# Side-chain swaps in a minibinder against a zinc ribbon domain-containing protein

The target was a zinc ribbon domain-containing protein from Pirellulaceae.

Target sequence (possibly a single domain): MTADTYDDDVALRAYVLQHFPHLMTPLERRVTEYSAPIVGDSDHPKILKLHEYLEERDGHVDDADVLTAFQDPHEDRVANAVDRVLETRRDDLIENRCSQCQRLVRTPVAKQCLWCGYDWH

Starting minibinder sequence: SELLELFDELLPFIKKYGFKDLDDNKEYYYQAMVEAMENGGNLYAVYGFAVIMNKRVEEVGDPELEEIFEQTLDVLLKEFEEDHRRRQ

Predicted structure:
Amino acid sequence: MTADTYDDDVALRAYVLQHFPHLMTPLERRVTEYSAPIVGDSDHPKILKLHEYLEERDGHVDDADVLTAFQDPHEDRVANAVDRVLETRRDDLIENRCSQCQRLVRTPVAKQCLWCGYDWH
Amino acid sequence: SELLELFDELLPFIKKYGFKDLDDNKEYYYQAMVEAMENGGNLYAVYGFAVIMNKRVEEVGDPELEEIFEQTLDVLLKEFEEDHRRRQ
């Protein structure tokens, strides 16, 4: 719980990142995690299976695109992905806002605002 | 945790053979493994560890290290499969 101030843009960006990563593209998902750029393949069968899982989860992403994205700092990669979601997919968000104070609550399904205390169970 | 115990077993080999890229980032990889187990986060970092470690293991050819790393990969596969089930 942030006690000092509420900034709606900061809150909305964190909310998107935390609860709606599925609205990001496969590249955006790949490069917004805290991972080093991993390009190329291993011959090791178990490592190939790990890679296959990641591609099944997120979709295929070209190594060249990953390397290009990692030229930007992590914070910029996250901000760019969230910007795109807010610009193009905002209607797909469930913006759970308190009816009394209009602030975003912690999750899309929460029934209490921890900012003002209003409870709508 | 089995994964974190195996990671701890790998650390002496990382220092022994001077795998600088892994040693310099060992706290990052440790935390990635914690997040992977808790909620499926940071799987690309864990995958990256596996890729880099495999290259170093192949260069050295130490049978004891190879065995610990193979066990680590088995546990990583289980963790990735658990992440899949949580998302379905």

All structures and outcomes below are computed predictions, and none was tested experimentally.

## 1. N25K

The predicted affinity of N25K came out about even with that of the starting design, which remained the running best. Binder N25, in helix 2, had no stable target contact, and lysine only grazed target S35. Target Y34 meanwhile exchanged its packing against binder Y28 for packing against binder Y44.

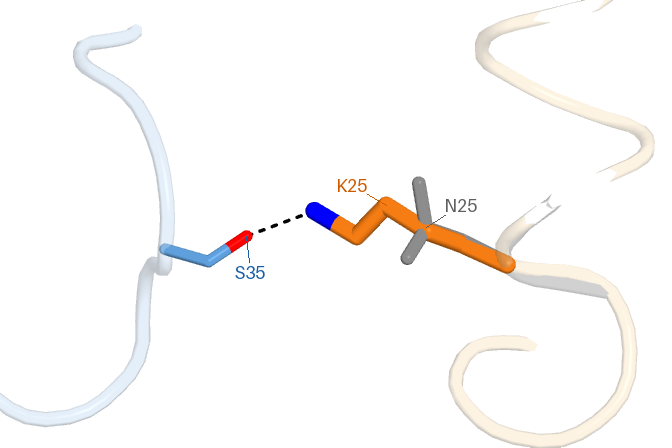
N25K near target S35, with the old binder overlaid on the new pose (old side chain gray, new side chain orange, target residues blue). Dashes in these pictures mark polar contacts in a single prediction; only those that persist from model to model count as bonds in the text.

## 2. P12V

With P12V, affinity was expected to stay roughly put, and the swap was not kept. Neither proline nor valine made a lasting target contact from this position in binder helix 1.

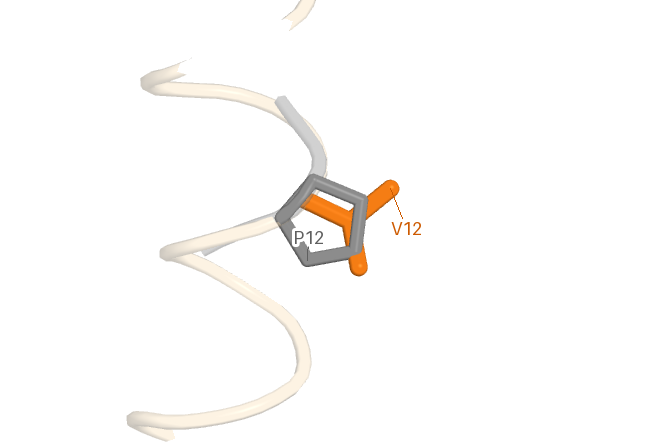
P12V, with the old binder overlaid on the new pose and no target residue near enough to draw.

## 3. P12E/Y28F/Y47F/H84R

P12E/Y28F/Y47F/H84R left modelled binding essentially where it was, and the running best stood. Lacking a hydroxyl, binder F28 lost the hydrogen bond to the target Y34 backbone but kept its packing. Binder F47 lost target I38 while still lying against I47, L50, H51 and L54. Binder R84 added a salt bridge to target E56, and position 12 stayed out of contact. Gains and losses may have cancelled, or each may have mattered little.

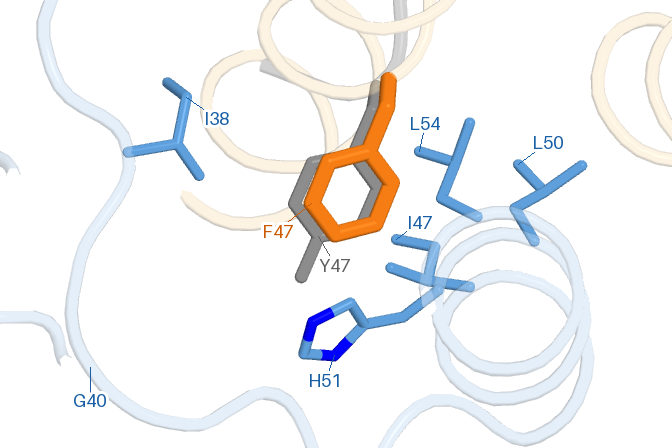
Y47F among target I38, I47, L50, H51 and L54.

## 4. F80V

Set against the running best, F80V came out about level in computed affinity and was not retained. Binder F80, in helix 4, had covered target L50, Y53 and L54, whereas the smaller valine reached only Y53. New contacts from binder G40 and L43 to target R57 may have compensated.

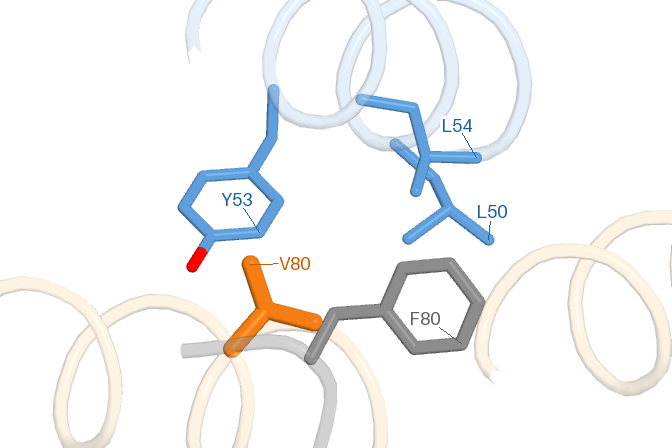
F80V beside target L50, Y53 and L54.

## 5. R87I

Affinity was predicted to hold roughly steady with R87I, which was set aside. Isoleucine preserved packing on target R57 and removed a positive binder charge from near target R29 and R57. Any relief of repulsion may have been offset as binder D83 lost its hydrogen bond and packing with target Y53.

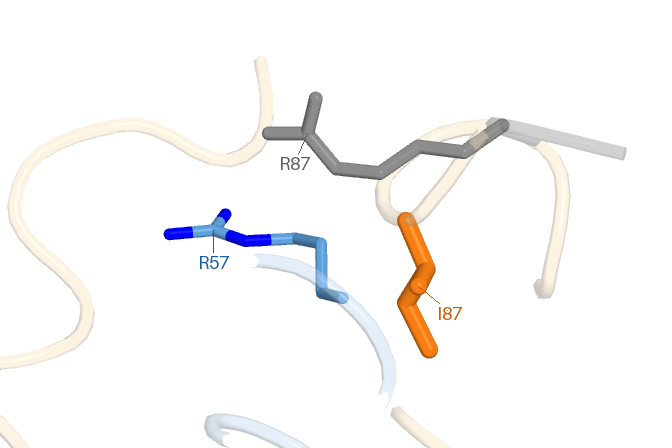
R87I beside target R57, with the old binder overlaid on the new pose.

## 6. G41S

G41S pushed predicted binding upward, and this variant became the running best. Neither residue at this binder loop position steadily touched the target, and the contacts offered no clear explanation. Serine allows fewer backbone conformations than glycine, so it may have steadied the loop before helix 3.

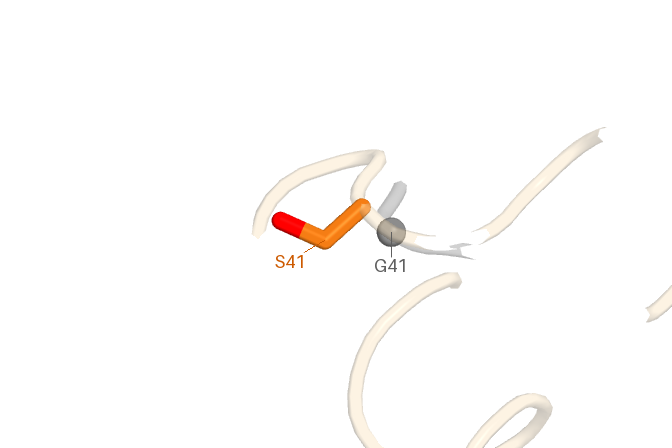
G41S, with no target residue near enough to draw.

## 7. Y28E/E70D/L77Y/F80I

The modelled affinity of Y28E/E70D/L77Y/F80I came out behind the running best, and the swaps were dropped. Binder E28 traded ring packing on target Y34 for a hydrogen bond to S35. The shorter binder D70 kept the salt bridge to target K46 but lost the hydrogen bond to H44. Binder Y77 gave up target K46 and L50, and binder I80 gave up target L54. Thinner hydrophobic coverage plausibly contributed, although no swap was isolated.

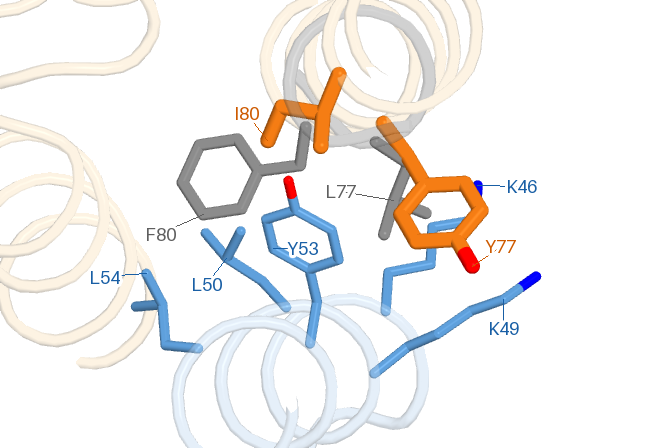
L77Y/F80I against target K46, K49, L50, Y53 and L54.

## 8. N42L

With N42L, affinity was expected to increase, and the swap joined G41S in the running best. Binder N42 had only brushed target E33, whereas leucine packed against it. Glutamate has nonpolar methylene groups beneath its charged tip, which may have suited a hydrophobic neighbour in the binder loop.

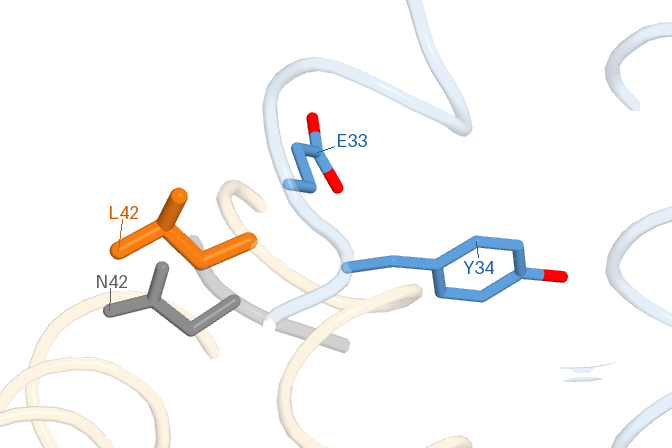
N42L beside target E33 and Y34.

## 9. E70K

E70K drove computed binding sharply downward and was rejected. Binder E70 had formed a hydrogen bond to target H44 and a salt bridge to target K46. Lysine lost both and placed a positive charge near K46, so the penalty probably reflected attraction turning into repulsion. Binder Y28 and Y29 also lost their contacts with target S35.

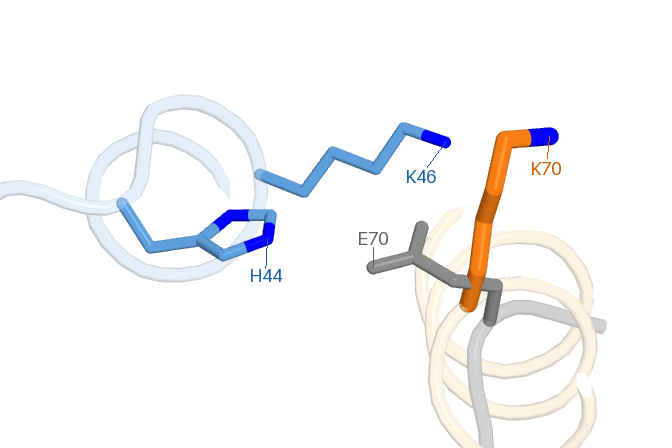
E70K beside target H44 and K46.

## 10. L43V/A45S/L76K/H84Y

In predicted affinity, L43V/A45S/L76K/H84Y fell far behind the running best and was discarded. The pose shifted, and binder V43 lost both packing on target L54 and a backbone hydrogen bond to target E33. Binder K76 still lay against target L50 but brought a charge to that nonpolar contact. Binder S45 and Y84 made only glancing contacts. The swaps at 43 and 76 were plausible causes, but their shares could not be separated.

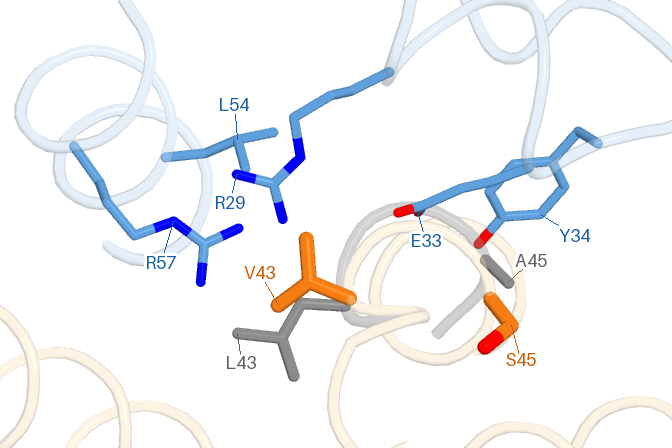
L43V/A45S near target R29, E33, Y34, L54 and R57.

## 11. V51E/L73Q/L76I/R87W

Affinity was predicted to decrease steeply with V51E/L73Q/L76I/R87W, leaving the running best unchanged. No reliable bound arrangement emerged, so new contacts could not be assigned. Binder V51 had rested on target I38, and binder L73 on target H44, K46 and I47. Polar replacements may have disrupted this packing, though the other swaps could also have contributed.

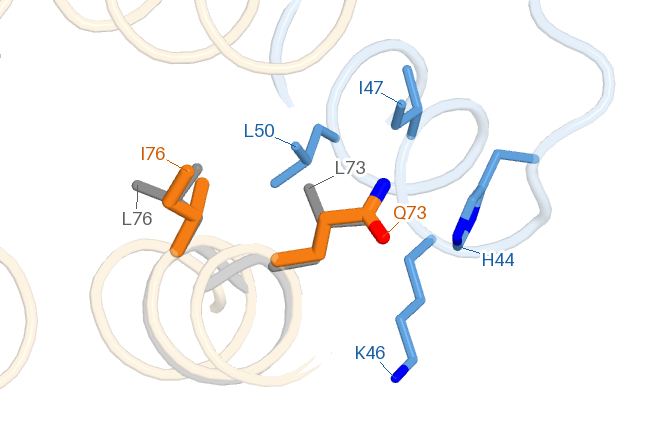
L73Q/L76I overlaid on the earlier design's pose, with target H44, K46, I47 and L50.

## 12. N25L/E27D/L42N/Y47H

N25L/E27D/L42N/Y47H moved modelled binding downward and was not carried forward. L42N undid the previously favorable packing on target E33, which probably explained some of the decline. Binder H47 kept target L50, H51 and L54 but no longer reached I38 or I47. Binder L25 and D27 had no persistent target contacts.

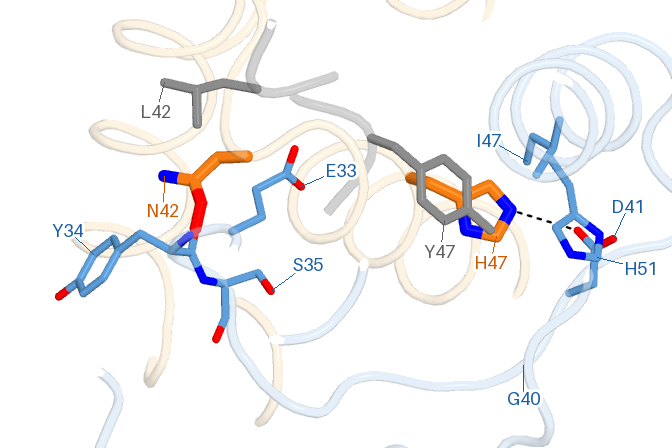
L42N/Y47H with target E33, Y34, S35, I47 and H51.

## 13. D23E/L42N/Y47A/I52R

The computed affinity of D23E/L42N/Y47A/I52R came out far behind the running best, which was retained. Besides the loss of leucine at binder position 42, alanine reduced the broad packing of binder Y47 to a faint touch on target L54. Binder R52 lost the contact that isoleucine had made with target I38, while position 23 remained off the interface. The combined loss of nonpolar packing was a likely cause.

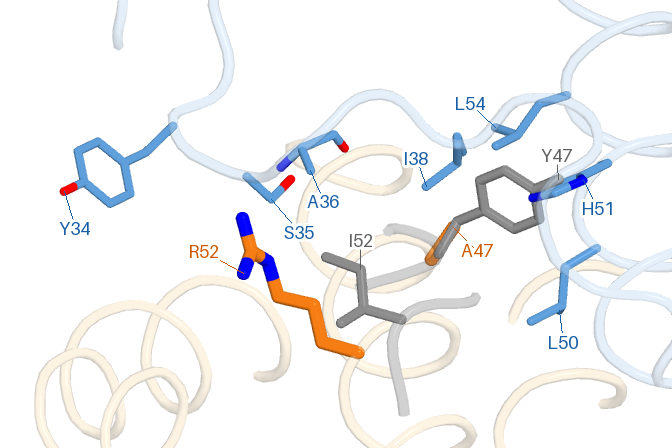
Y47A/I52R near target Y34, I38, L50, H51 and L54.

## 14. L73H

With L73H, affinity was expected to fall greatly, and the swap was rejected. This change alone left the binder without a dependable placement on the target. Leucine had fitted against target H44, K46 and I47, a site that apparently suited an aliphatic side chain better than a polar ring. That reading also fitted variant 11, which carried glutamine here.

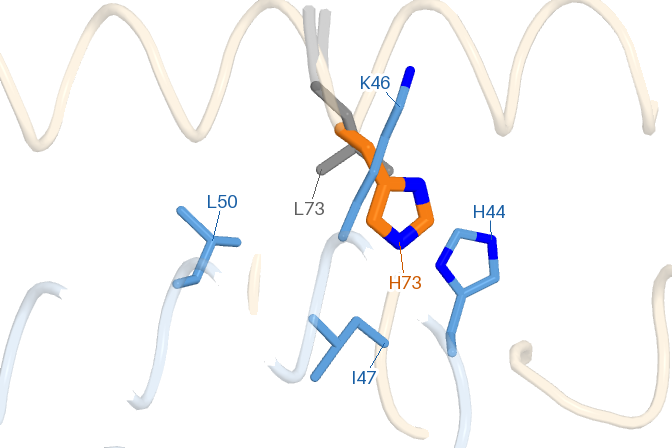
L73H with target H44, K46, I47 and L50.

## 15. L43M/Y47H/L76M/L77H

L43M/Y47H/L76M/L77H pushed predicted binding upward, and all four swaps entered the running best. The longer, flexible binder M43 reached target Y53 as well as L54, and binder M76 maintained contact with target L50. Binder H47 gave up target I38 and I47 but hydrogen-bonded to Y34. Binder H77 preserved the packing on target K46, K49 and L50 and added a hydrogen bond to the K46 backbone. The backbone of binder G40 and L42 also gained hydrogen bonds to target R57 and E33, respectively.

Adding polar bonds while keeping most packing may have produced the gain, but no single swap could be credited. Y47H had also appeared in variant 12, where L42 and the bond to target Y34 were both absent.

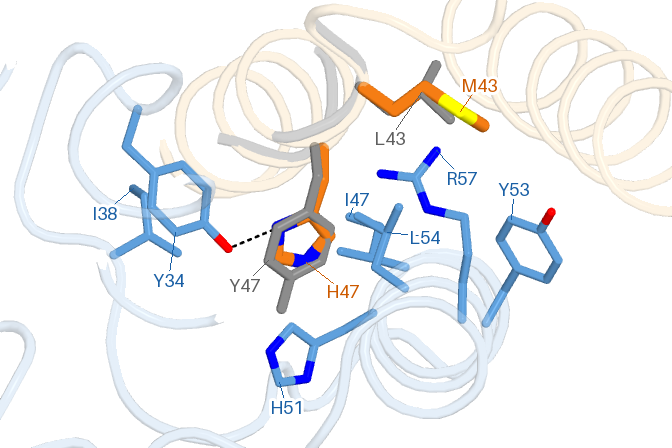
L43M/Y47H among target Y34, I38, I47, H51, Y53 and L54.

## 16. L42A

Set against the running best, L42A came out far behind in modelled affinity and was dropped. Binder A42 kept the backbone hydrogen bond to target E33 but lost the side-chain packing, and binder Y29 lost its hydrogen bond to target S35. Together with the asparagine comparisons, this suggested that position 42 needed both bulk and hydrophobicity.

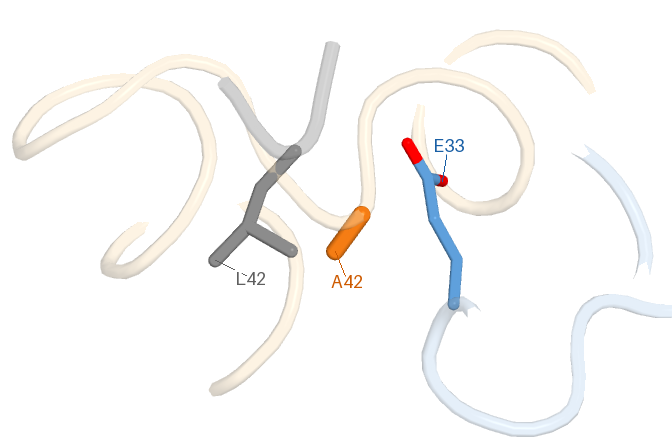
L42A beside target E33.

## 17. Y44R/H47R/F80M/D83L

Affinity was predicted to decrease sharply with Y44R/H47R/F80M/D83L, and the running best stood. Binder Y44 had spanned target R29, R30, E33, Y34, L54 and D58. In a shifted pose, binder R44 formed a salt bridge to target E55 but sat near the like-charged R30. Binder R47 paired with target D41 while losing Y34 and L50. Binder M80 lost target L54, and binder L83 lost aspartate's bonds to target Y53 and R57. The new salt bridges apparently could not repay these combined losses.

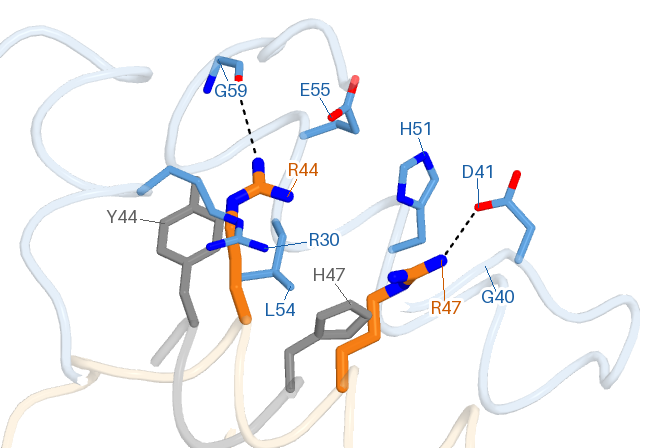
Y44R/H47R near target R30, D41, H51, L54, E55 and G59.

## Overall best design

The overall best was variant 15, which carried G41S/N42L/L43M/Y47H/L76M/L77H and was predicted to bind far better than the starting design.

Final sequence: SELLELFDELLPFIKKYGFKDLDDNKEYYYQAMVEAMENGSLMYAVHGFAVIMNKRVEEVGDPELEEIFEQTLDVMHKEFEEDHRRRQ

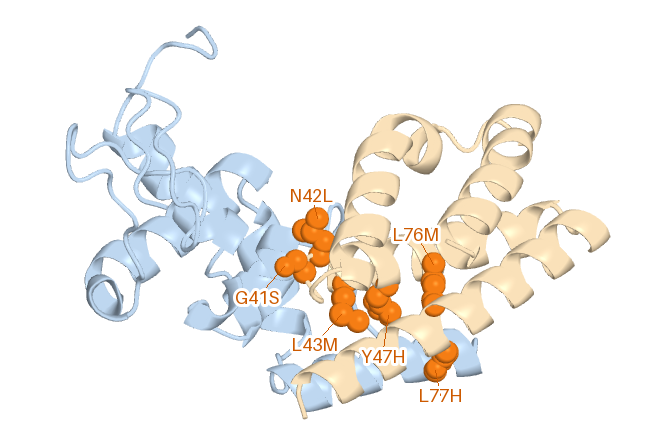
The final complex, with the target in pale blue, the binder in pale orange and side chains differing from the start as orange spheres.

## What the predictions favor

The predictions favored a binder whose helices 3 and 4 covered target I38, I47, L50, Y53 and L54 with nonpolar or aromatic side chains. Single swaps gave the clearest preferences: leucine at binder 73, glutamate at 70 facing target H44 and K46, a bulky hydrophobic residue at 42 against target E33, and serine over glycine at 41.

Grouped swaps more tentatively supported tyrosine at binder 44, a ring at 47, nonpolar residues at 51 and 52, leucine or methionine at 43 and 76, and leucine or histidine at 77. Binder positions 12, 25, 80 and 87 tolerated the single swaps tried without clear benefit.

The predictions argued against a positive charge at binder 70, polar residues at 73 and a small side chain at 42. They also disfavored combinations that cut position 47 down to alanine or replaced packing residues with charged ones, even when new salt bridges formed.